The target was a toxin from Trueperella pyogenes, possibly just one domain of it.

Target sequence: MHHRKAAPVKLAFSPLAKVDLSNIRDHTEEKWGPCQAELYLRELQTSLESLTDFPLRDRLRKELESACRSLTGSQHVIFYRCEDDAVVVVRILQRHMDIDSRLSDS

Starting nanobody (VHH), numbered straight along the chain: QVQLVESGGGVVQTGDSLMLSCTVSGHTVNDLDAGWFRQTPRKQREFVAAILPPIGLVIYGNSVKGRFTVSRDNAKNMVYLRMNSLKPEDTAVYFCAVAGDGVISLQEAEQYNYWGQGTQVTVSS

Here is the predicted structure of the unmutated complex.
């Protein structure tokens, strides 16, 4: 029985999630300029880091794939899978986007 | 072809700080997932830290979190590891590495395709 301590959870990114991050950086810099974009990207970084500490409470996206989970931020939703030794970030999509059709393409 | 050269290693005392540099050539560092690993006489290569370029997300190994920081300089095409509060346990050869394509667990050495030659850091008690 584990003593509430678990092995460190690794954080991994799909190729599409890395493209999503790059697009988010470029768009936020274009829209808000570099200072405001940096503040938002730090917020996003904090959300991503939290996935390894505490992935428990996010909504299950049953209609897409079993075990796909999400963490909702201020502008984007992070979609991820939990695997035995890792959290794999699958996509990072804008909150008002048609998420079901975008995830099925992955 | 990507090439990596580490520098900045040396002999320091417990409690000191040291900054390692990794010069990247053959590709823009802004596009590369870069990591730092270290290897001790125990033979295991240990994950130290990695940076994901689009947003500068840094993942740290548990033994160094809070003491080490990673940064990059896109204009000079370099990645840095600043090591504070050094301990004798930090003595190792430190390697800079760049990850390959695909889904990447940044903490796994086998995910990295390009490696530098390493730089020795020795922390005296």
């Amino acid at each position: 029985m584990h003593h509430r301590k678990a092995a460190p959870v690794k954080l991994a990114f799909s190729p599409l999630a890395k493209v999503d991050l790059s697009n988010i950086r470029d768009h936020t810099e274009e829209k808000w300029g570099p200072c405001q974009a940096e503040l938002y990207l730090r917020e996003l970084q904090t959300s991503l880091e939290s996935l390894t500490d505490f992935p428990l409470r996010d909504r299950l996206r049953k209609e897409l794939e079993s075990a796909c989970r999400s963490l909702t931020g201020s502008q984007h939703v992070i979609f991820y899978r939990c695997e035995d030794d890792a959290v794999v970030v699958v996509r990072i999509l804008q909150r008002h986007m048609d998420i079901d059709s975008r995830l099925s393409d992955s | 072809q990507v090439q990596l050269v580490e520098s900045g290693g040396g002999v320091v005392q417990t409690g000191d700080s040291l900054m390692l540099s990794c010069t990247v050539s053959g590709h823009t560092v802004n596009d590369l997932d870069a990591g730092w690993f270290r290897q001790t006489p125990r033979k295991q290569r240990e994950f130290v830290a990695a940076i994901l370029p689009p947003i500068g997300l840094v993942i740290y190994g548990n033994s160094v979190k809070g003491r080490f920081t990673v940064s990059r300089d896109n204009a000079k095409n370099m990645v840095y590891l600043r090591m504070n509060s050094l301990k004798p346990e930090d003595t190792a050869v430190y390697f800079c590495a760049v990850a390959g394509d695909g889904v990447i667990s940044l903490q796994e050495a086998e995910q990295y395709n390009y490696w530098g030659q390493g730089t020795q850091v020795t922390v005296s008690s």

All structures and binding effects here were computed, and none was observed in an experiment.

The first mutant made two swaps in the binder's CDR2, L to I at position 52 and L to T at position 57. The starting design had no reliable pose on the toxin, so neither leucine had known partners. The pair was expected to weaken binding. The mutant could not be placed reliably either, leaving no contacts to explain why.

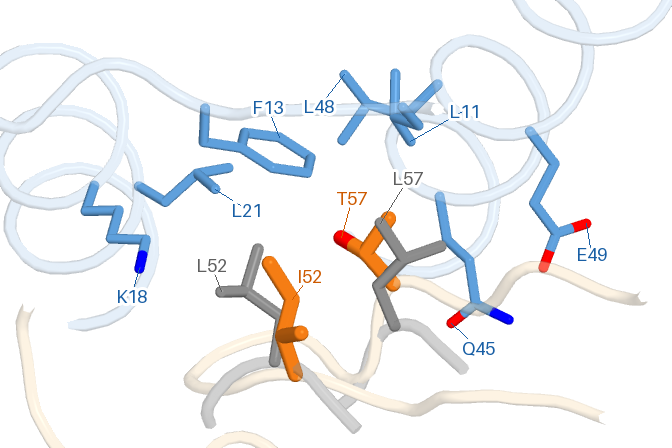
L to I at 52 and L to T at 57 near target F13, L21 and Q45, with old side chains gray, new ones orange and target residues blue. Each close-up shows one of several predicted models, with close polar atoms joined by dashes; a bond that most other predictions lack is treated as absent in the text.

Next came E to Y at position 108 in CDR3, again with no known contacts for the old residue. Built from the starting design, this mutant was predicted to be the weaker binder. Trading an acid for an aromatic ring left the pose unresolved.

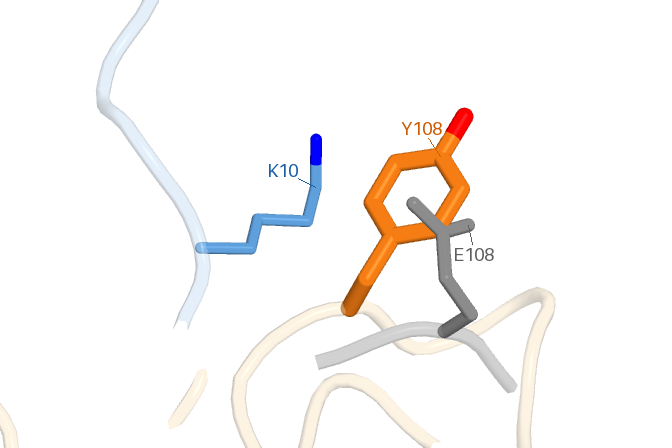
E to Y at 108, with target K10.

Another CDR3 mutant combined G to Y at position 102 with L to I at position 106, neither of which had assignable partners. It was modelled as binding less strongly than the start. With the pose still uncertain, the cause was unclear.

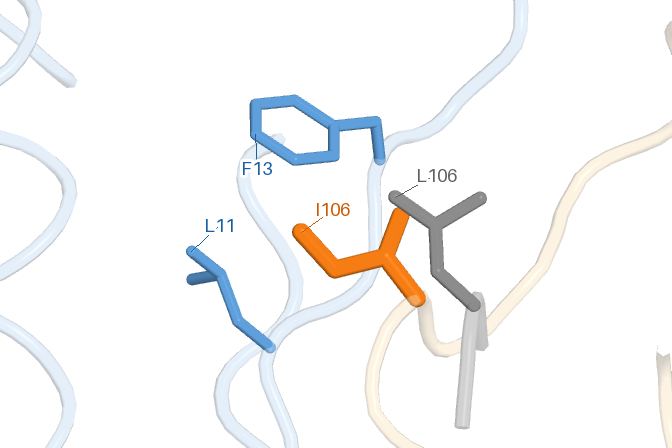
L to I at 106, with target L11 and F13.

S to T at position 105 was then paired with E to R at position 108, two CDR3 residues with no established contacts. Following these swaps, predicted binding was enhanced, and the mutant became the current lead.

It also had a credible pose. T105 rested against target K10 and A12, while R108 lay against K10 and formed a salt bridge with target D85. Replacing an acid with a base plausibly suited D85, and threonine's preference for extended backbone may have helped beside the target's strand. Neither swap was tested alone, so the credit stayed shared.

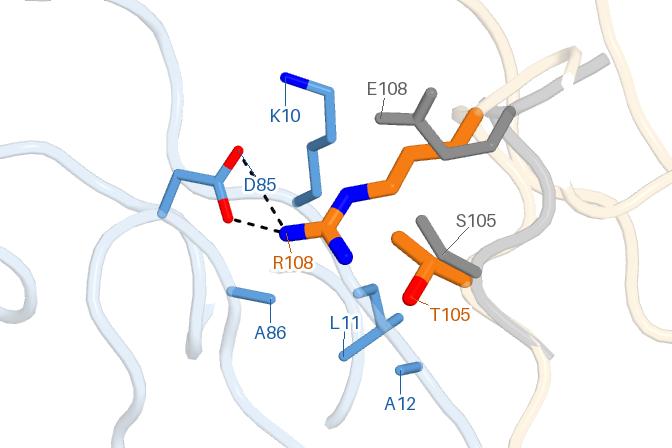
S to T at 105 and E to R at 108, with target K10, A12 and D85.

On that background came L to F at position 52 and G to V at position 102. L52 had sat against target F13 and K18, and G102 had only grazed F13, P15 and K18. Given both swaps, the model expected diminished binding.

F52 additionally reached target L21, while V102 just brushed K18. Elsewhere, binder P54 left target S22, V103 left S14, and L106 lost its backbone hydrogen bond to L11. The extra bulk may have pushed the loops out of position, and the pair was dropped.

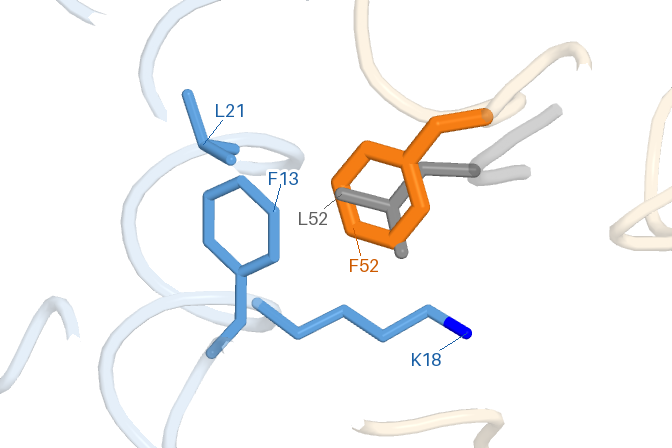
L to F at 52, with target F13, K18 and L21.

The next mutant carried I to F at position 55 in CDR2 and I to L at position 104 in CDR3. I55 had touched target L21 and L41, and I104 had hydrogen bonded to target F13, backbone to backbone. The swaps were expected to leave binding about as it was, so the current lead stayed.

F55 kept those partners and added target R25, L104 kept the hydrogen bond, and binder V103 lost touch with target S14. A main-chain bond can survive a change of side chain, and the larger ring apparently bought little.

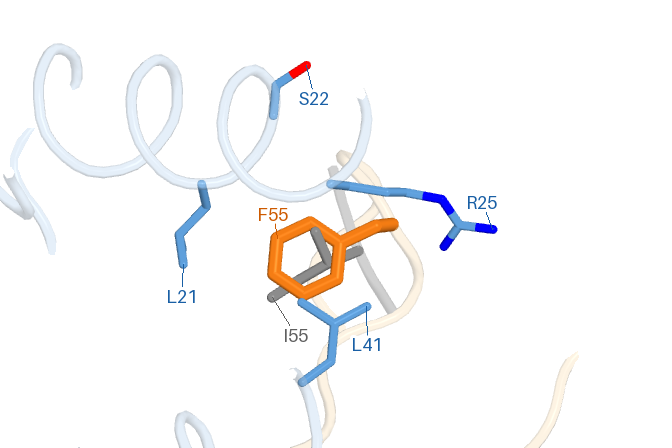
I to F at 55, with target L21, R25 and L41.

Q to N at position 107 changed a CDR3 residue that had lain along target K10 and hydrogen bonded to the backbone of target L11. Made from the current lead, it was by far the weaker binder in the prediction, and no dependable pose remained. Asparagine has the same amide on a chain one carbon shorter, so it probably could not reach the L11 backbone.

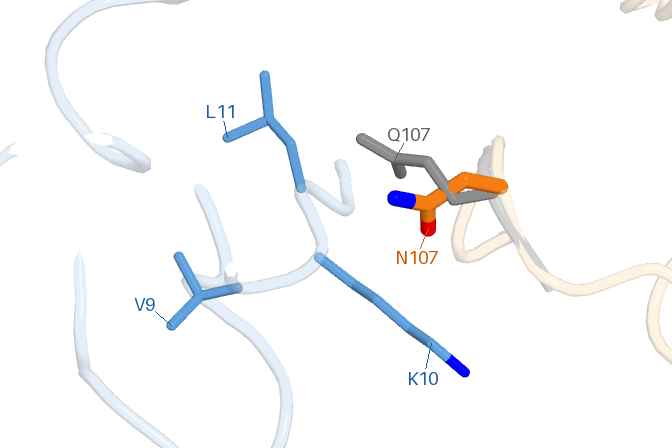
Q to N at 107, with target V9, K10 and L11.

L to G at position 57 removed a CDR2 side chain that had contacted target F13 and Q45. The mutant was computed to bind less strongly than the current lead, and its pose became uncertain. Losing nonpolar contact was a likely reason, perhaps along with a floppier loop. The earlier mutant with the smaller threonine here fitted that reading, though it had a second swap.

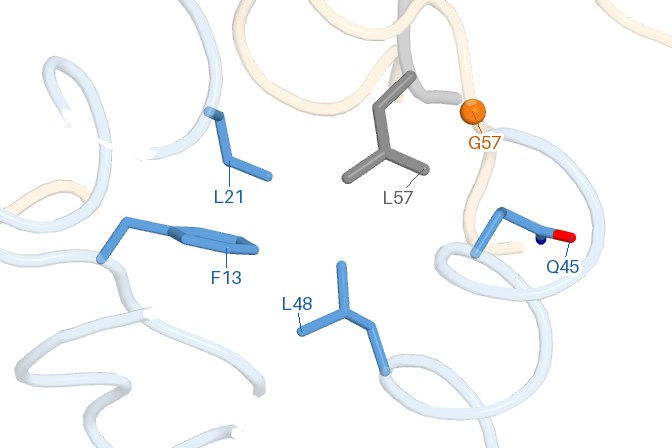
L to G at 57, with target F13, L21, Q45 and L48.

V to E at position 103 altered a CDR3 residue resting on target S14. Following the swap, modelled binding was enhanced, and E103 joined T105 and R108 in the current lead.

The glutamate still touched S14, and neighboring G102 gained a backbone hydrogen bond to target K18. A polar side chain may have suited the serine's surroundings and let the loop settle closer, although no new salt bridge was noted at this step.

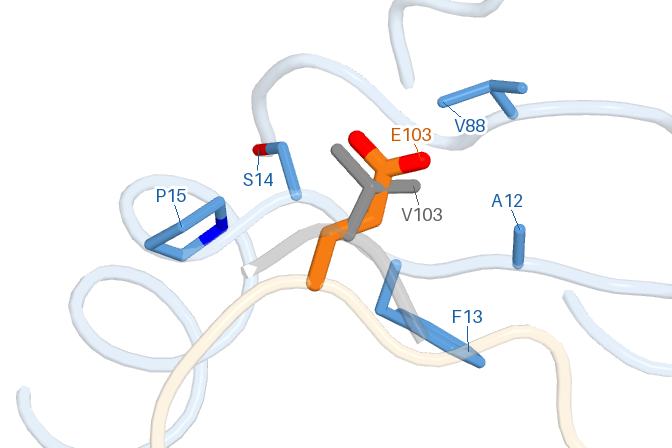
V to E at 103, with target S14, P15 and V88.

P to G at position 54 was then combined with Q to N at position 107. In CDR2, P54 had nestled against target L21 and S22, its backbone hydrogen bonding to R25, while Q107 still held target K10 and L11. Given the pair, the model expected greatly diminished binding. The complex could no longer be placed with confidence, as with N107 before, so the glycine's share was unclear.

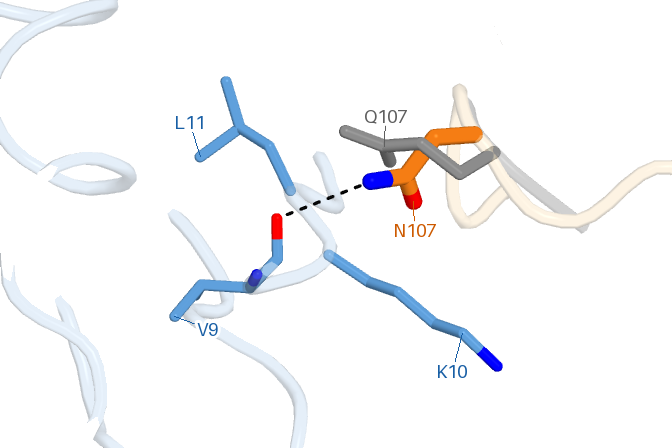
Q to N at 107, one of the paired swaps, beside target K10 and L11.

Q to N at position 107 was also made alone in the E103 lead, where the glutamine had those same partners. It was expected to weaken binding severely, and again no trustworthy pose emerged. Whatever E103 contributed, it did not appear to make up for the shorter reach.

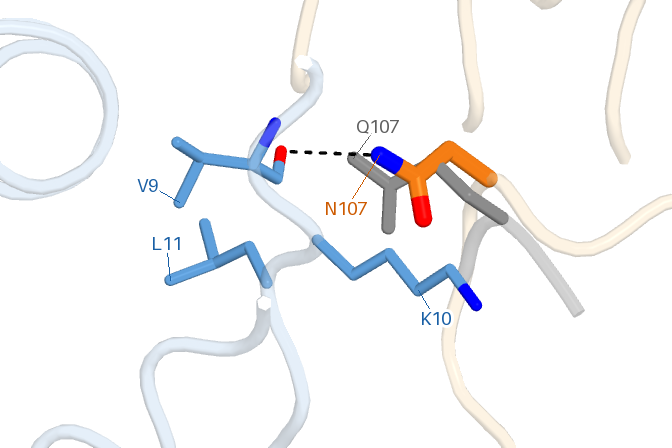
Q to N at 107 in the E103 background, with target V9, K10 and L11.

G to E at position 102 put a side chain on the residue whose backbone bonded to target K18. This mutant was predicted to be neither much stronger nor much weaker than the current lead, and was not kept. E102 retained the hydrogen bond and added no contact. Glycine was evidently not essential here, so the earlier losses with tyrosine and valine could have reflected their shapes or their companion swaps.

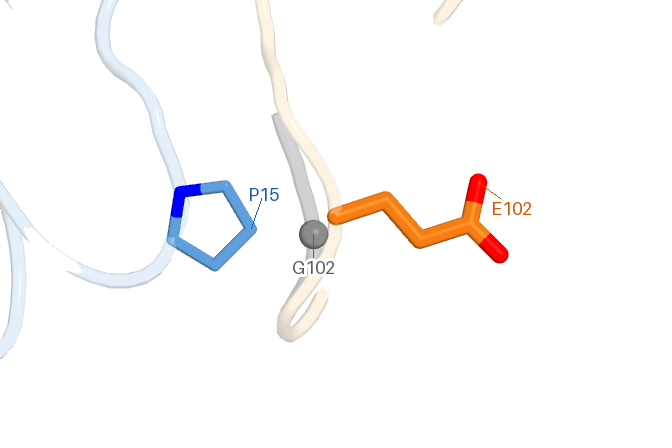
G to E at 102, with target P15.

The following mutant joined P to G at position 54 with R to D at position 108. P54 had engaged target L21, S22 and R25, and R108 had touched K10 and paired with D85. It was modelled as binding less strongly than the current lead.

G54 only skimmed S22, while D108 formed a salt bridge with K10 instead of D85. Binder P53, I55 and E103 picked up target K18, R25 and V88, respectively. However, L57 came off target F13, I104 lost its backbone bond to F13, and T105 left A12. The interface seemed to have shifted, with the new contacts failing to repay the lost ones.

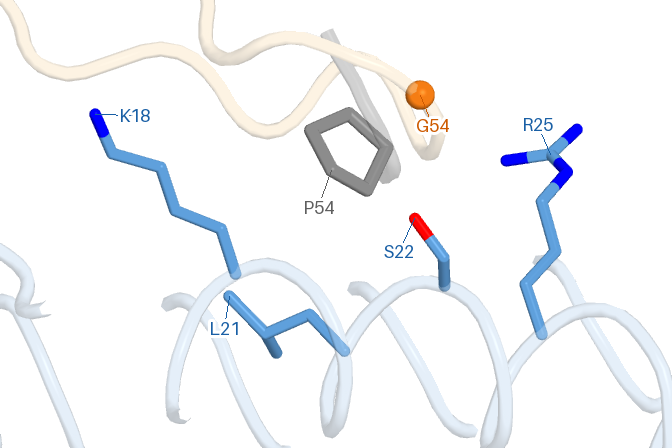
P to G at 54, made alongside the swap at 108, with target L21, S22 and R25.

P to G at position 54 was then tried alone, replacing the same contact with target L21, S22 and R25. Following the swap, predicted binding was reduced.

G54 again made only faint contact with S22. As before, binder P53 and E103 gained target K18 and V88, while I104 and T105 lost their hold on F13 and A12. Proline probably supplied both a nonpolar surface and a stiff turn. Since glycine alone reproduced much of the previous shift, that loss could not be pinned on D108.

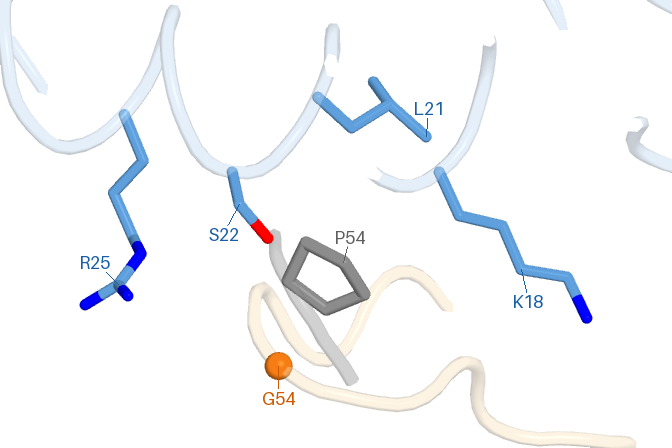
P to G at 54 alone, with target K18, L21, S22 and R25.

V to A at position 58 came together with Q to N at position 107. V58, in CDR2, had lightly brushed target Q45 and E49, and Q107 had gripped K10 and L11. Given these swaps, the model expected sharply diminished binding. No reliable pose was found, but N107 alone had done that too, so little was learned about the alanine.

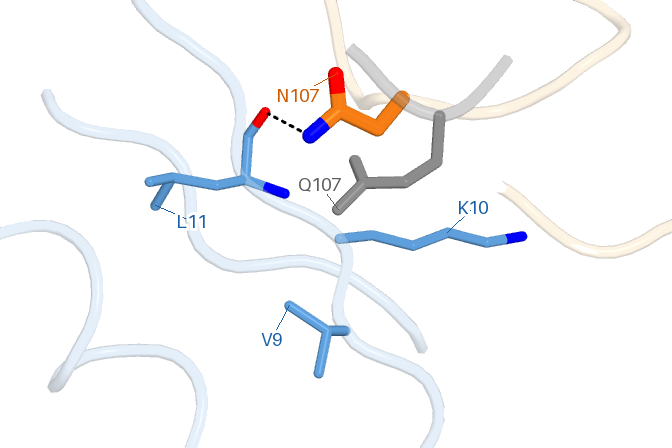
Q to N at 107, made alongside the swap at 58, with target K10 and L11.

I to E at position 55 was paired with R to H at position 108. The isoleucine had leaned on target L21 and L41, and the arginine on K10 and D85. The pair was expected to weaken binding greatly, and it left the pose undefined. A charge beside leucines can be costly, and histidine, shorter and mostly neutral, would be a poor partner for D85. Either could have been responsible.

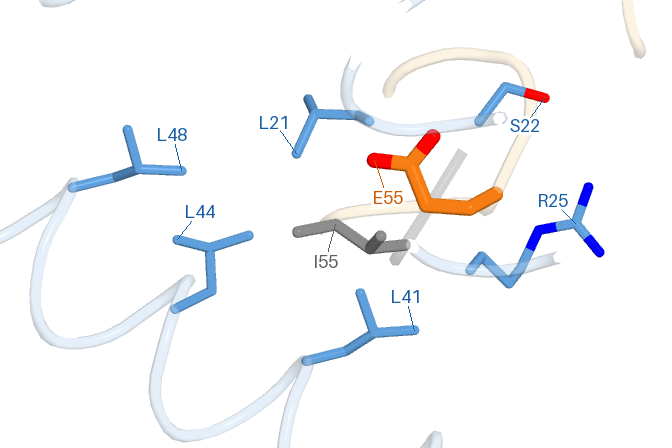
I to E at 55, with target L21, R25, L44 and L48.

L to A at position 106 trimmed a CDR3 residue that had packed against target F13 and shared a backbone hydrogen bond with target L11. Set against the current lead, it was a much weaker predicted binder, with no convincing pose. Alanine can make the same backbone bond, so the likely loss was leucine's nonpolar contact with F13. The earlier isoleucine mutant, with two swaps and no pose, could not settle whether shape mattered too.

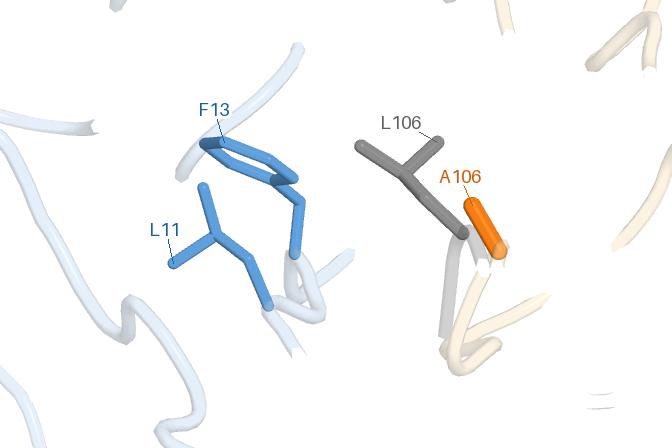
L to A at 106, with target L11 and F13.

I to S at position 55 revisited the residue touching target L21 and L41. The mutant was computed to bind more strongly than the current lead and replaced it.

S55 kept L21, traded L41 for S22, and hydrogen bonded to R25 through its backbone. Binder P53 gained target K18, I59 gained F13, and Y60 gained Q45. In exchange, P54 left L21, L57 left F13, and I104 lost its backbone bond to F13. A small, uncharged residue may have let CDR2 reseat along the helices. That fitted the lack of gain in the phenylalanine mutant and the loss in the glutamate one, though both carried other swaps.

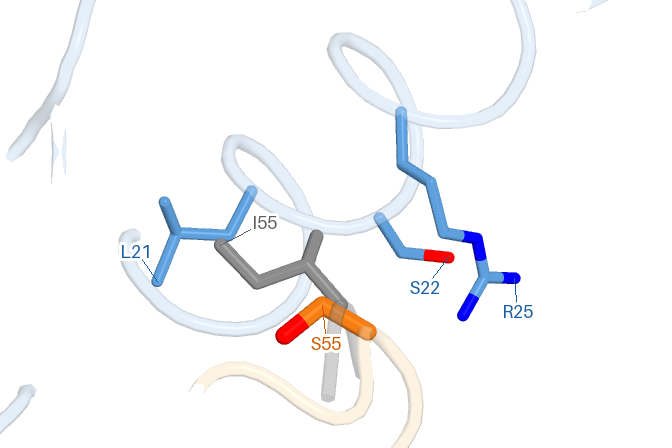
I to S at 55, with the old binder overlaid on the new pose beside target L21, S22 and R25.

That mutant was the best overall. With S55, E103, T105 and R108, it had a confidently modelled interface and far better predicted binding than the start.

Final sequence: QVQLVESGGGVVQTGDSLMLSCTVSGHTVNDLDAGWFRQTPRKQREFVAAILPPSGLVIYGNSVKGRFTVSRDNAKNMVYLRMNSLKPEDTAVYFCAVAGDGEITLQRAEQYNYWGQGTQVTVSS

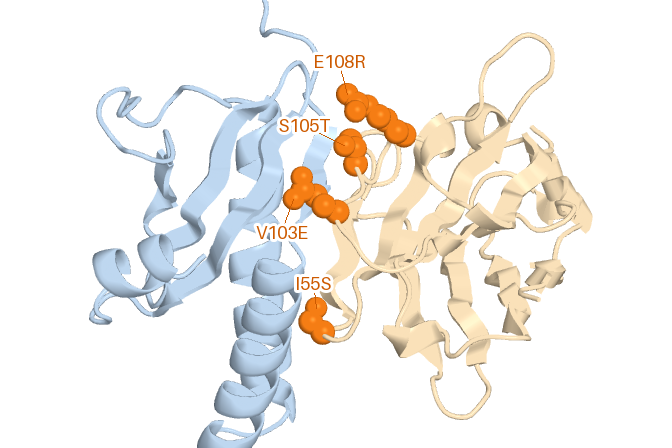
The whole final complex, with the target pale blue, the binder pale orange and side chains that differ from the start as orange spheres.

For this target, the predictions favored a CDR3 running along the strand from K10 to F13. The clearest requirements were leucine at binder position 106, covering F13 and pairing with the L11 backbone, and glutamine at 107, long enough to reach that backbone. Threonine at 105 and arginine at 108 were favored as a pair, with the arginine bridging to target D85 despite nearby K10. Glutamate was preferred to valine at 103, and in the final model it formed a salt bridge with target R81, though close to the like-charged E83.

Against the helices, the predictions favored a rigid proline at binder position 54 and a small serine at 55, both offering backbone to target R25, plus leucine at 57 against target L21, Q45 and L48. Supporting contacts, never varied, included binder I59 on target L11 and F13, and salt bridges from binder D33 to target K18 and binder K65 to target E49.

The swaps most clearly disfavored were shortening 106 or 107 and putting glycine at 54 or 57. Extra bulk at 52, a charge at 55 and replacements for arginine at 108 were also suspect, but the evidence there came from paired swaps.